# Design review: a minibinder for a ClbS/DfsB family protein

The target is a ClbS/DfsB family four-helix bundle protein from Chloroflexota.

Target sequence: MQPNQPEYLPTKAELLERIAHGRAALEEMTGKLSDEQLTMPGKDGWTIQDHLVHLAAWESGIAALLRHESRWQAMGVQDLVRADDFDSINAKIRELHQQRTLQETRDYFRQAHLDLLAALNALSDADLLKPYTHYQPDAPRDDDANPILNWIVGNTFGHYEEHIEWISAWVGLK

Starting binder: MTEEEKLEYDAKLSEEVKKGLKELAAYKGDSEEIRKALDKVEEMIKELQESKTPFSRDQVFEIIYLNYILGRLERKAKQ

In silico complex, binder last:
Amino acid sequence: MQPNQPEYLPTKAELLERIAHGRAALEEMTGKLSDEQLTMPGKDGWTIQDHLVHLAAWESGIAALLRHESRWQAMGVQDLVRADDFDSINAKIRELHQQRTLQETRDYFRQAHLDLLAALNALSDADLLKPYTHYQPDAPRDDDANPILNWIVGNTFGHYEEHIEWISAWVGLK
Amino acid sequence: MTEEEKLEYDAKLSEEVKKGLKELAAYKGDSEEIRKALDKVEEMIKELQESKTPFSRDQVFEIIYLNYILGRLERKAKQ
């Protein structure tokens, strides 16, 4: 009885178009930045490079989930799983990737997105309406009411927009 | 109410939902108060979904995102 669905549900084609739009906006923003800007720590200690790794890791996790694999294992955080303690999860992701060069980060960011698109390409419109537990039967039972579409949106362009806002505010980009 | 006024109403309702979810995400108070407030936000999202303007079609992904955030907060409130 928890989640609400919109009266009009999108098709996979509409979802992919929206993901591509949000991804392009993120890539246009970060593509304007110098190596110095990408690696300069912000007030919280995070660099823009850290944000890109963070987005890639979560997308990689969703790609794994859609293949019926462990998202937490794909993200390297299986030991922290089953809590809504995303701060601890995000800190671990950052730690796991802290030695990446900028080129290694660009490669990971690109590959994670390609993996997500491949996983989505294998789904039908109907598959988007299946619950989280269809993809992860051992997940907490309270997740089973929401269609997987919600997690896809929340971990792609919904997530990109959050980080675009953080990056823009930090470096003064408009 | 004109169609433009109804669209402005829906846009304002959407902003109130976003504000409410943000405030509830930061709230550390009584879990029953949180759950009651989440129920009210859920009804506001339902109103957006059932709107007869083109808002629900034009903003379908924003509504899906709001439902994603609502779901996360509801699960957190059950801990």

All structures and outcomes here are computed predictions, and real binding may differ.

Trial 1. After V60Y and K78H, the predicted affinity for the target is about the same. In binder helix 3, Val60 only grazes target Tyr8 and Pro10, whereas the larger Tyr60 rests against Pro10. His78 loses the lysine's faint contact with target Asp142. The binder shifts, and its Arg75 pairs with target Asp84, but its Phe61 leaves target Leu15 and its Ile64 leaves Pro10. These changes may cancel out. The starting binder remains the parent sequence.

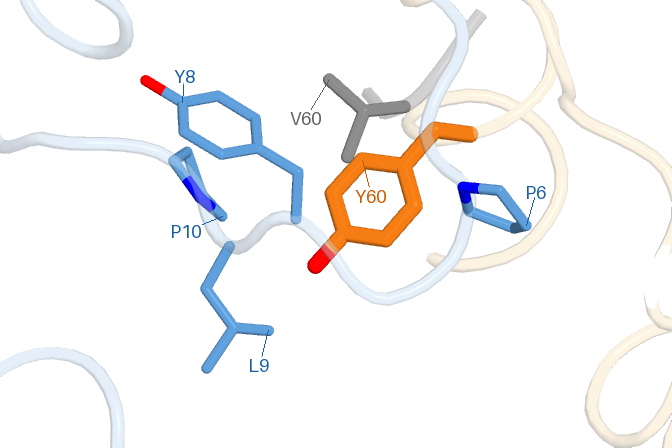
V60Y beside target Tyr8, Leu9 and Pro10, with the old side chain gray, the new one orange and target residues blue. The close-ups each come from a single predicted structure, whose polar contacts are dashed; the text counts only contacts that most of the models share.

Trial 2. In the E16Q, Y65H variant, predicted recognition of the target is improved over the parent sequence. Binder position 16, in helix 1, makes no lasting contact before or after. In helix 3, His65 still lies against target Val153 and Gly158, but gives up the tyrosine's contact with Gly154 and hydrogen bond to Glu162. The binder moves, its Arg57 hydrogen-bonding to the backbone of target Tyr8 and its Arg75 pairing with target Asp144. The smaller ring may allow this seating, though neither mutation is tested alone. Both are carried forward.

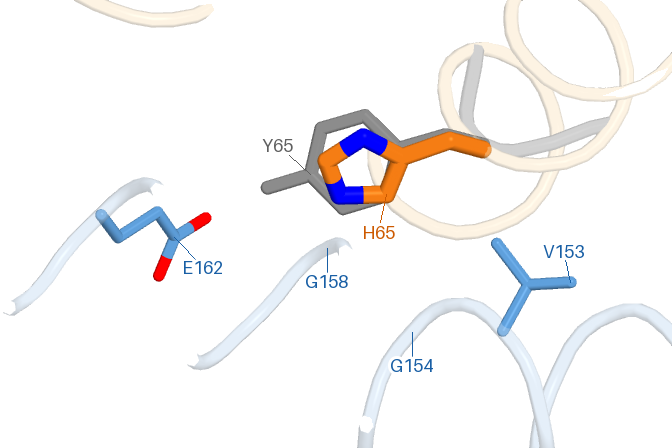
Y65H with target Val153, Gly154, Gly158 and Glu162.

Trial 3. The A11L, L13Y, E43A form of the binder is predicted to grip the target far more tightly. In helix 1, Tyr13 packs against and hydrogen-bonds to target Gln2, where leucine has no steady partner. Binder positions 11 and 43 stay off the interface. As the pose adjusts, binder Tyr9, Val60 and Asn67 engage target Gln5, Pro10 and Asn146 respectively, while binder Arg57 and Ile64 shed some contacts. A ring that reaches the target's N-terminal loop is a plausible cause, although the other mutations may contribute. All three join the parent sequence.

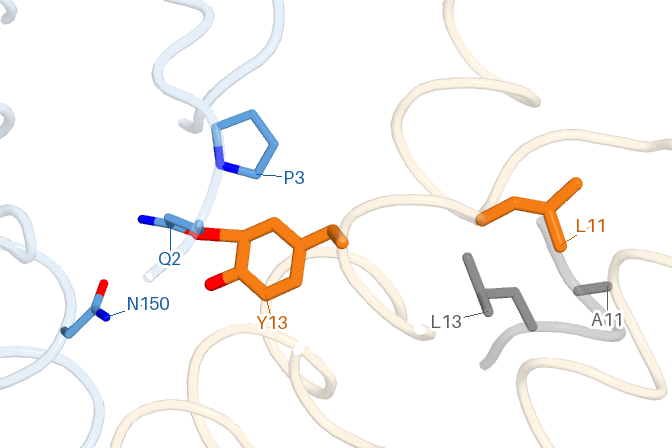
L13Y and A11L with target Gln2, Pro3 and Asn150, the old binder laid onto the new pose.

Trial 4. F61Y with Q79L: a large predicted impairment. In helix 3, Tyr61 keeps the phenylalanine's pocket of target Pro10, Glu14, Leu15, Arg18, Val153 and Phe157, adding a hydrogen bond to Glu14. At the binder's C-terminus, Leu79 only brushes target Asp84, against which glutamine packs. Binder His65 trades target Val153 for Glu162, and binder Tyr9 and Val60 lose target Gln5 and Pro10. Placing a hydroxyl in a largely nonpolar pocket may cost more than the new bond returns. Neither mutation is kept.

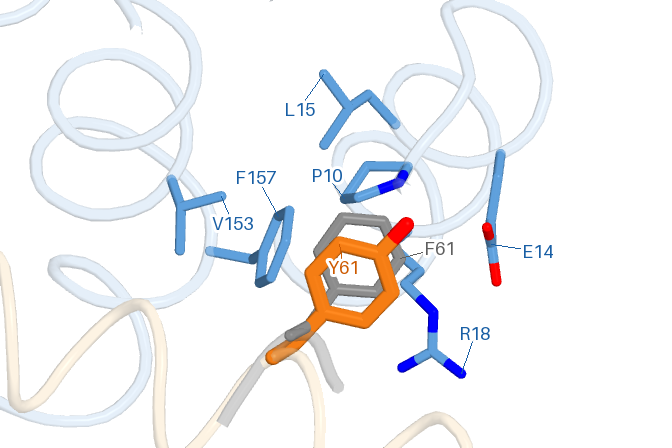
F61Y among target Pro10, Glu14, Leu15, Arg18, Val153 and Phe157.

Trial 5. K12F, V60Y and F61W together weaken predicted binding. Phe12 loses the lysine's contact with target Pro3, while Tyr60 adds a hydrogen bond to the backbone of target Tyr8. Trp61 occupies the same pocket and also reaches target Leu149, but binder Ile64 and Tyr9 come off target Val153 and Gln5. Since V60Y is tolerated in trial 1, the bulkier ring at 61 or the loss at 12 is the likelier cause. The parent sequence stands.

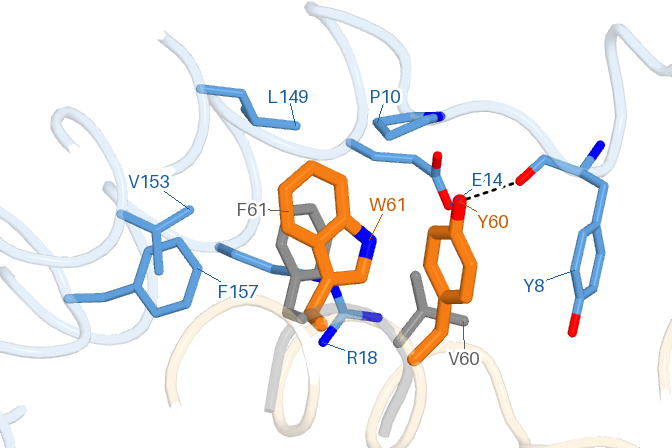
F61W and V60Y with target Tyr8, Pro10, Leu149, Val153 and Phe157.

Trial 6. If the binder carries P54F and R72L, it is expected to bind about as strongly. Binder loop position 54 only skims target Tyr8 with either side chain. In helix 3, Leu72 leans on target Phe86 as arginine does, suggesting that this contact needs nonpolar surface more than charge. Neither mutation is retained.

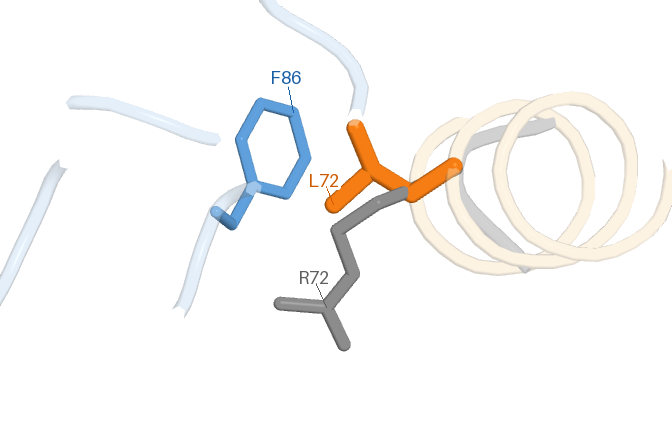
R72L beside target Phe86.

Trial 7. After R72Y, R75H and Q79H, the computed affinity is essentially unchanged. Near the binder's C-terminus, Tyr72 keeps the contact with target Phe86, His75 moves from target Asp84 to Phe86, and His79 stays on Asp84. This edge of the interface seems to accept varied side chains. The parent sequence is kept.

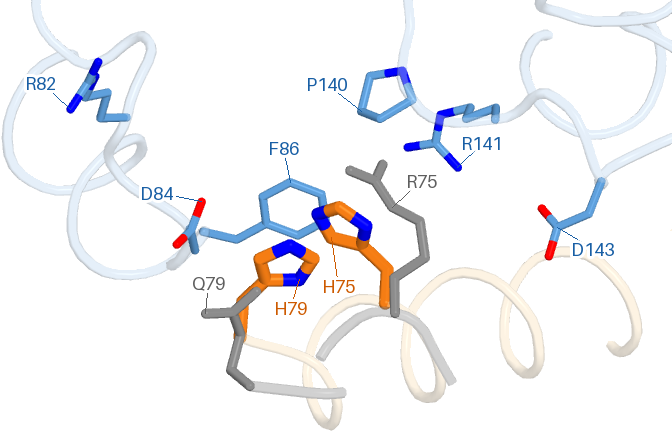
R75H and Q79H with target Arg82, Asp84, Phe86 and Asp143.

Trial 8. In the M1I, Y13F, D58H variant, modelled recognition roughly equals that of the parent sequence. Binder Ile1 keeps target Gln5 and Tyr8 and adds Glu7. Phe13 cannot hydrogen-bond to target Gln2, but lies against it and Pro3, so the ring may matter more than the hydroxyl. In helix 3, His58 gives up the aspartate's salt bridge to target Arg18 at no evident net cost. None is carried forward.

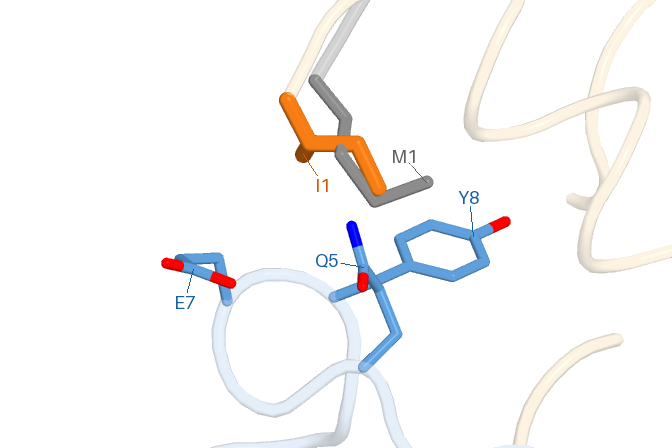
M1I beside target Gln5, Glu7 and Tyr8.

Trial 9. The Y9E, D58Y, Y68F form is predicted to grip the target about as tightly. In helix 1, Glu9 retains target Gln5 and Tyr8, but loses the tyrosine's packing and backbone hydrogen bond at Pro3. Tyr58 replaces the salt bridge to target Arg18 with packing. Phe68 still covers target Asn150, Trp151 and Gly154, without the hydrogen bond to Asn155. These polar links appear dispensable when packing remains. The parent sequence is unchanged.

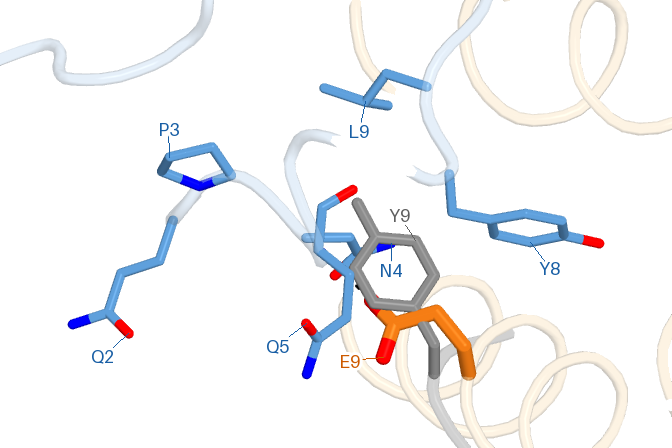
Y9E with target Gln2, Pro3, Gln5 and Tyr8.

Trial 10. D10N with V60F: probably a wash for predicted binding. In helix 1, Asn10 packs against and hydrogen-bonds to target Tyr8 just as aspartate does, so the charge seems unnecessary. Phe60 adds target Leu9 to the valine's contacts with Tyr8 and Pro10, but again a ring here brings no clear gain. Both mutations are dropped.

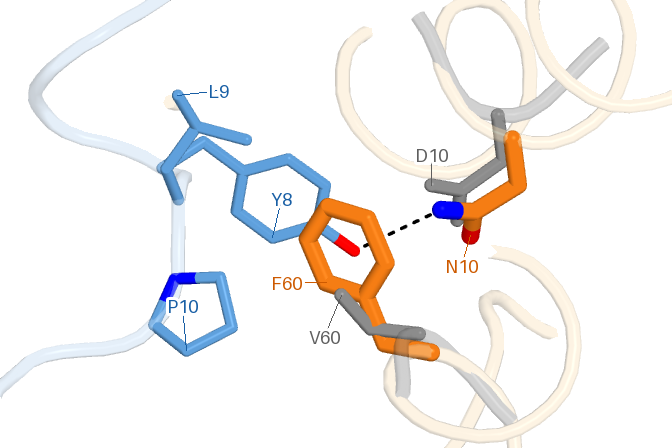
V60F and D10N with target Tyr8, Leu9 and Pro10.

Trial 11. Y9W, F61H and K76L greatly weaken predicted binding. The variant cannot be placed reliably on the target, so its contacts are unknown. In the parent sequence, Tyr9 lies along the target's N-terminal loop, Phe61 fills the pocket, and Lys76 hardly reaches target Asp87. A smaller, polar histidine may suit that pocket poorly, though its effect is not isolated. None is kept.

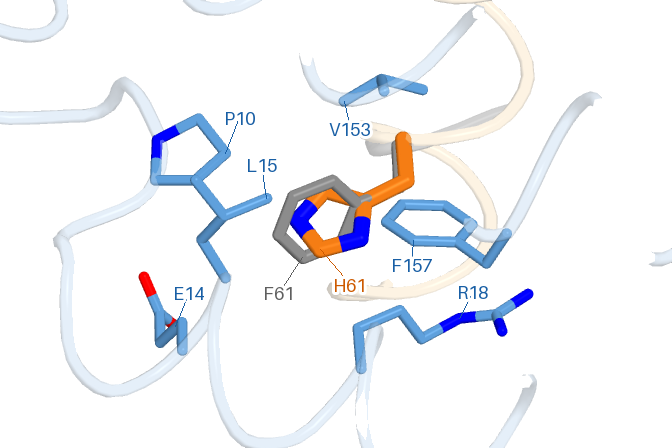
F61H laid onto the earlier design's pose, with target Pro10, Leu15, Val153 and Phe157.

Trial 12. If the binder carries F61R and I64Y, it is expected to bind far less strongly. Again, no dependable bound arrangement emerges. Arg61 would bring positive charge into the phenylalanine's mostly nonpolar pocket, close to target Arg18. Tyr64 might crowd the space where isoleucine meets target Pro10, Asn150 and Val153. Either could be responsible, and both are discarded.

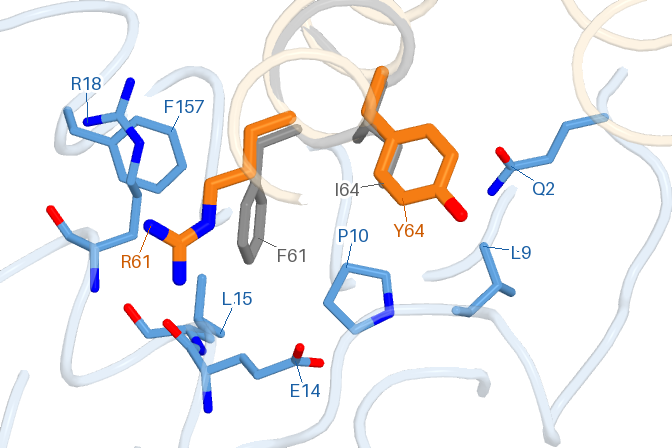
I64Y and F61R laid onto the earlier design's pose, with target Pro10, Glu14, Arg18 and Phe157.

Trial 13. After L11A, Y13L and I69V, the predicted affinity is much lower. Leu13 loses the tyrosine's hold on target Gln2. Binder position 11 remains off the interface, and position 69 still only grazes target Glu162. The pose shifts, and binder Tyr9, Asp10 and Val60 lose interactions with target Gln5, Tyr8 and Pro10 respectively. Two mutations from trial 3 are reversed here, suggesting that one or both help seat helix 1. The parent sequence stays.

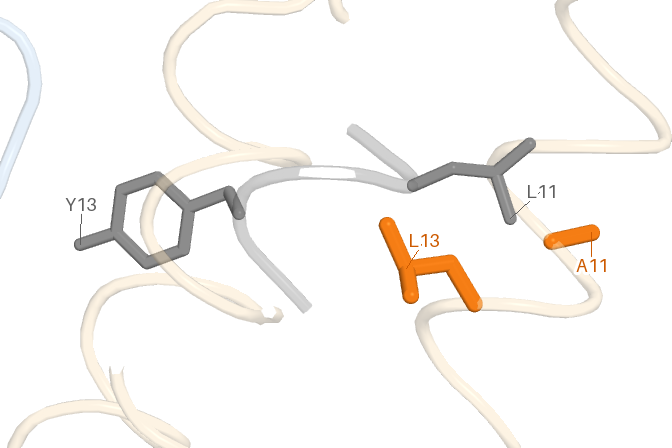
Y13L and L11A, with the old binder laid onto the new pose and no target residue near enough to draw.

Trial 14. In the Q16M, R75Q, K78E variant, computed recognition is about equal to that of the parent sequence. Binder position 16 remains at the fringe of the target's N-terminus. Gln75 loses the arginine's contact with target Asp84, while Glu78 gains one with target Arg82, perhaps an even exchange. None is adopted.

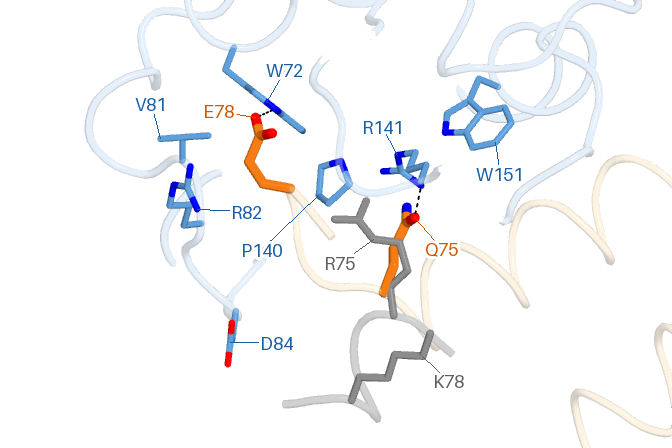
R75Q and K78E with target Val81, Arg82, Asp84 and Pro140.

Trial 15. The K12R, Y13L, S14L form is predicted to grip the target less tightly. In helix 1, Arg12 and Leu13 lose the contacts with target Pro3 and Gln2, and position 14 makes none either way. Gains elsewhere, including a salt bridge from binder Arg75 to target Asp144, apparently do not compensate. Y13L is shared with trial 13, which points to the missing ring, though K12R may also contribute. The mutations are dropped.

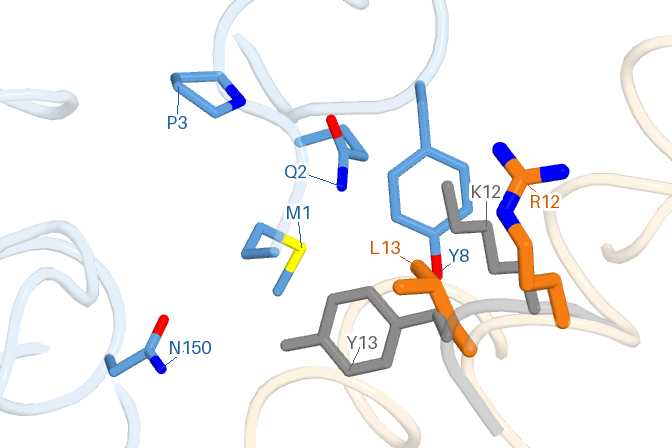
Y13L and K12R with target Met1, Gln2, Pro3 and Tyr8.

The best design comes from trial 3 and carries A11L, L13Y, E16Q, E43A and Y65H. It is predicted to bind far better than the starting binder, with a confidently modelled interface.

Final sequence: MTEEEKLEYDLKYSEQVKKGLKELAAYKGDSEEIRKALDKVEAMIKELQESKTPFSRDQVFEIIHLNYILGRLERKAKQ

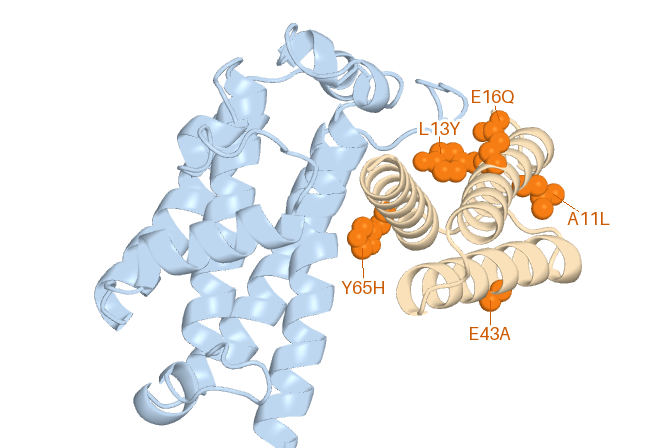
The final complex, with the target pale blue, the binder pale orange and side chains that differ from the start as orange spheres.

The predictions favor a binder that lays helix 3 across the target's helices and helix 1 along its N-terminal loop. At the center, they favor binder Phe61 in the pocket around target Leu15, Val153 and Phe157, supported by binder Ile64, His65 and an aromatic ring at 68. Every variant with a larger, more polar or charged residue at 61 fares worse, although each carries other mutations too. In helix 1, they favor tyrosine or phenylalanine at 13 against target Gln2, and binder Leu11 and Lys12 are prudent to keep. Binder positions 58, 60, 72, 75, 78 and 79 accept varied side chains with little predicted change. The main things to avoid are replacing Phe61 and removing the ring at position 13.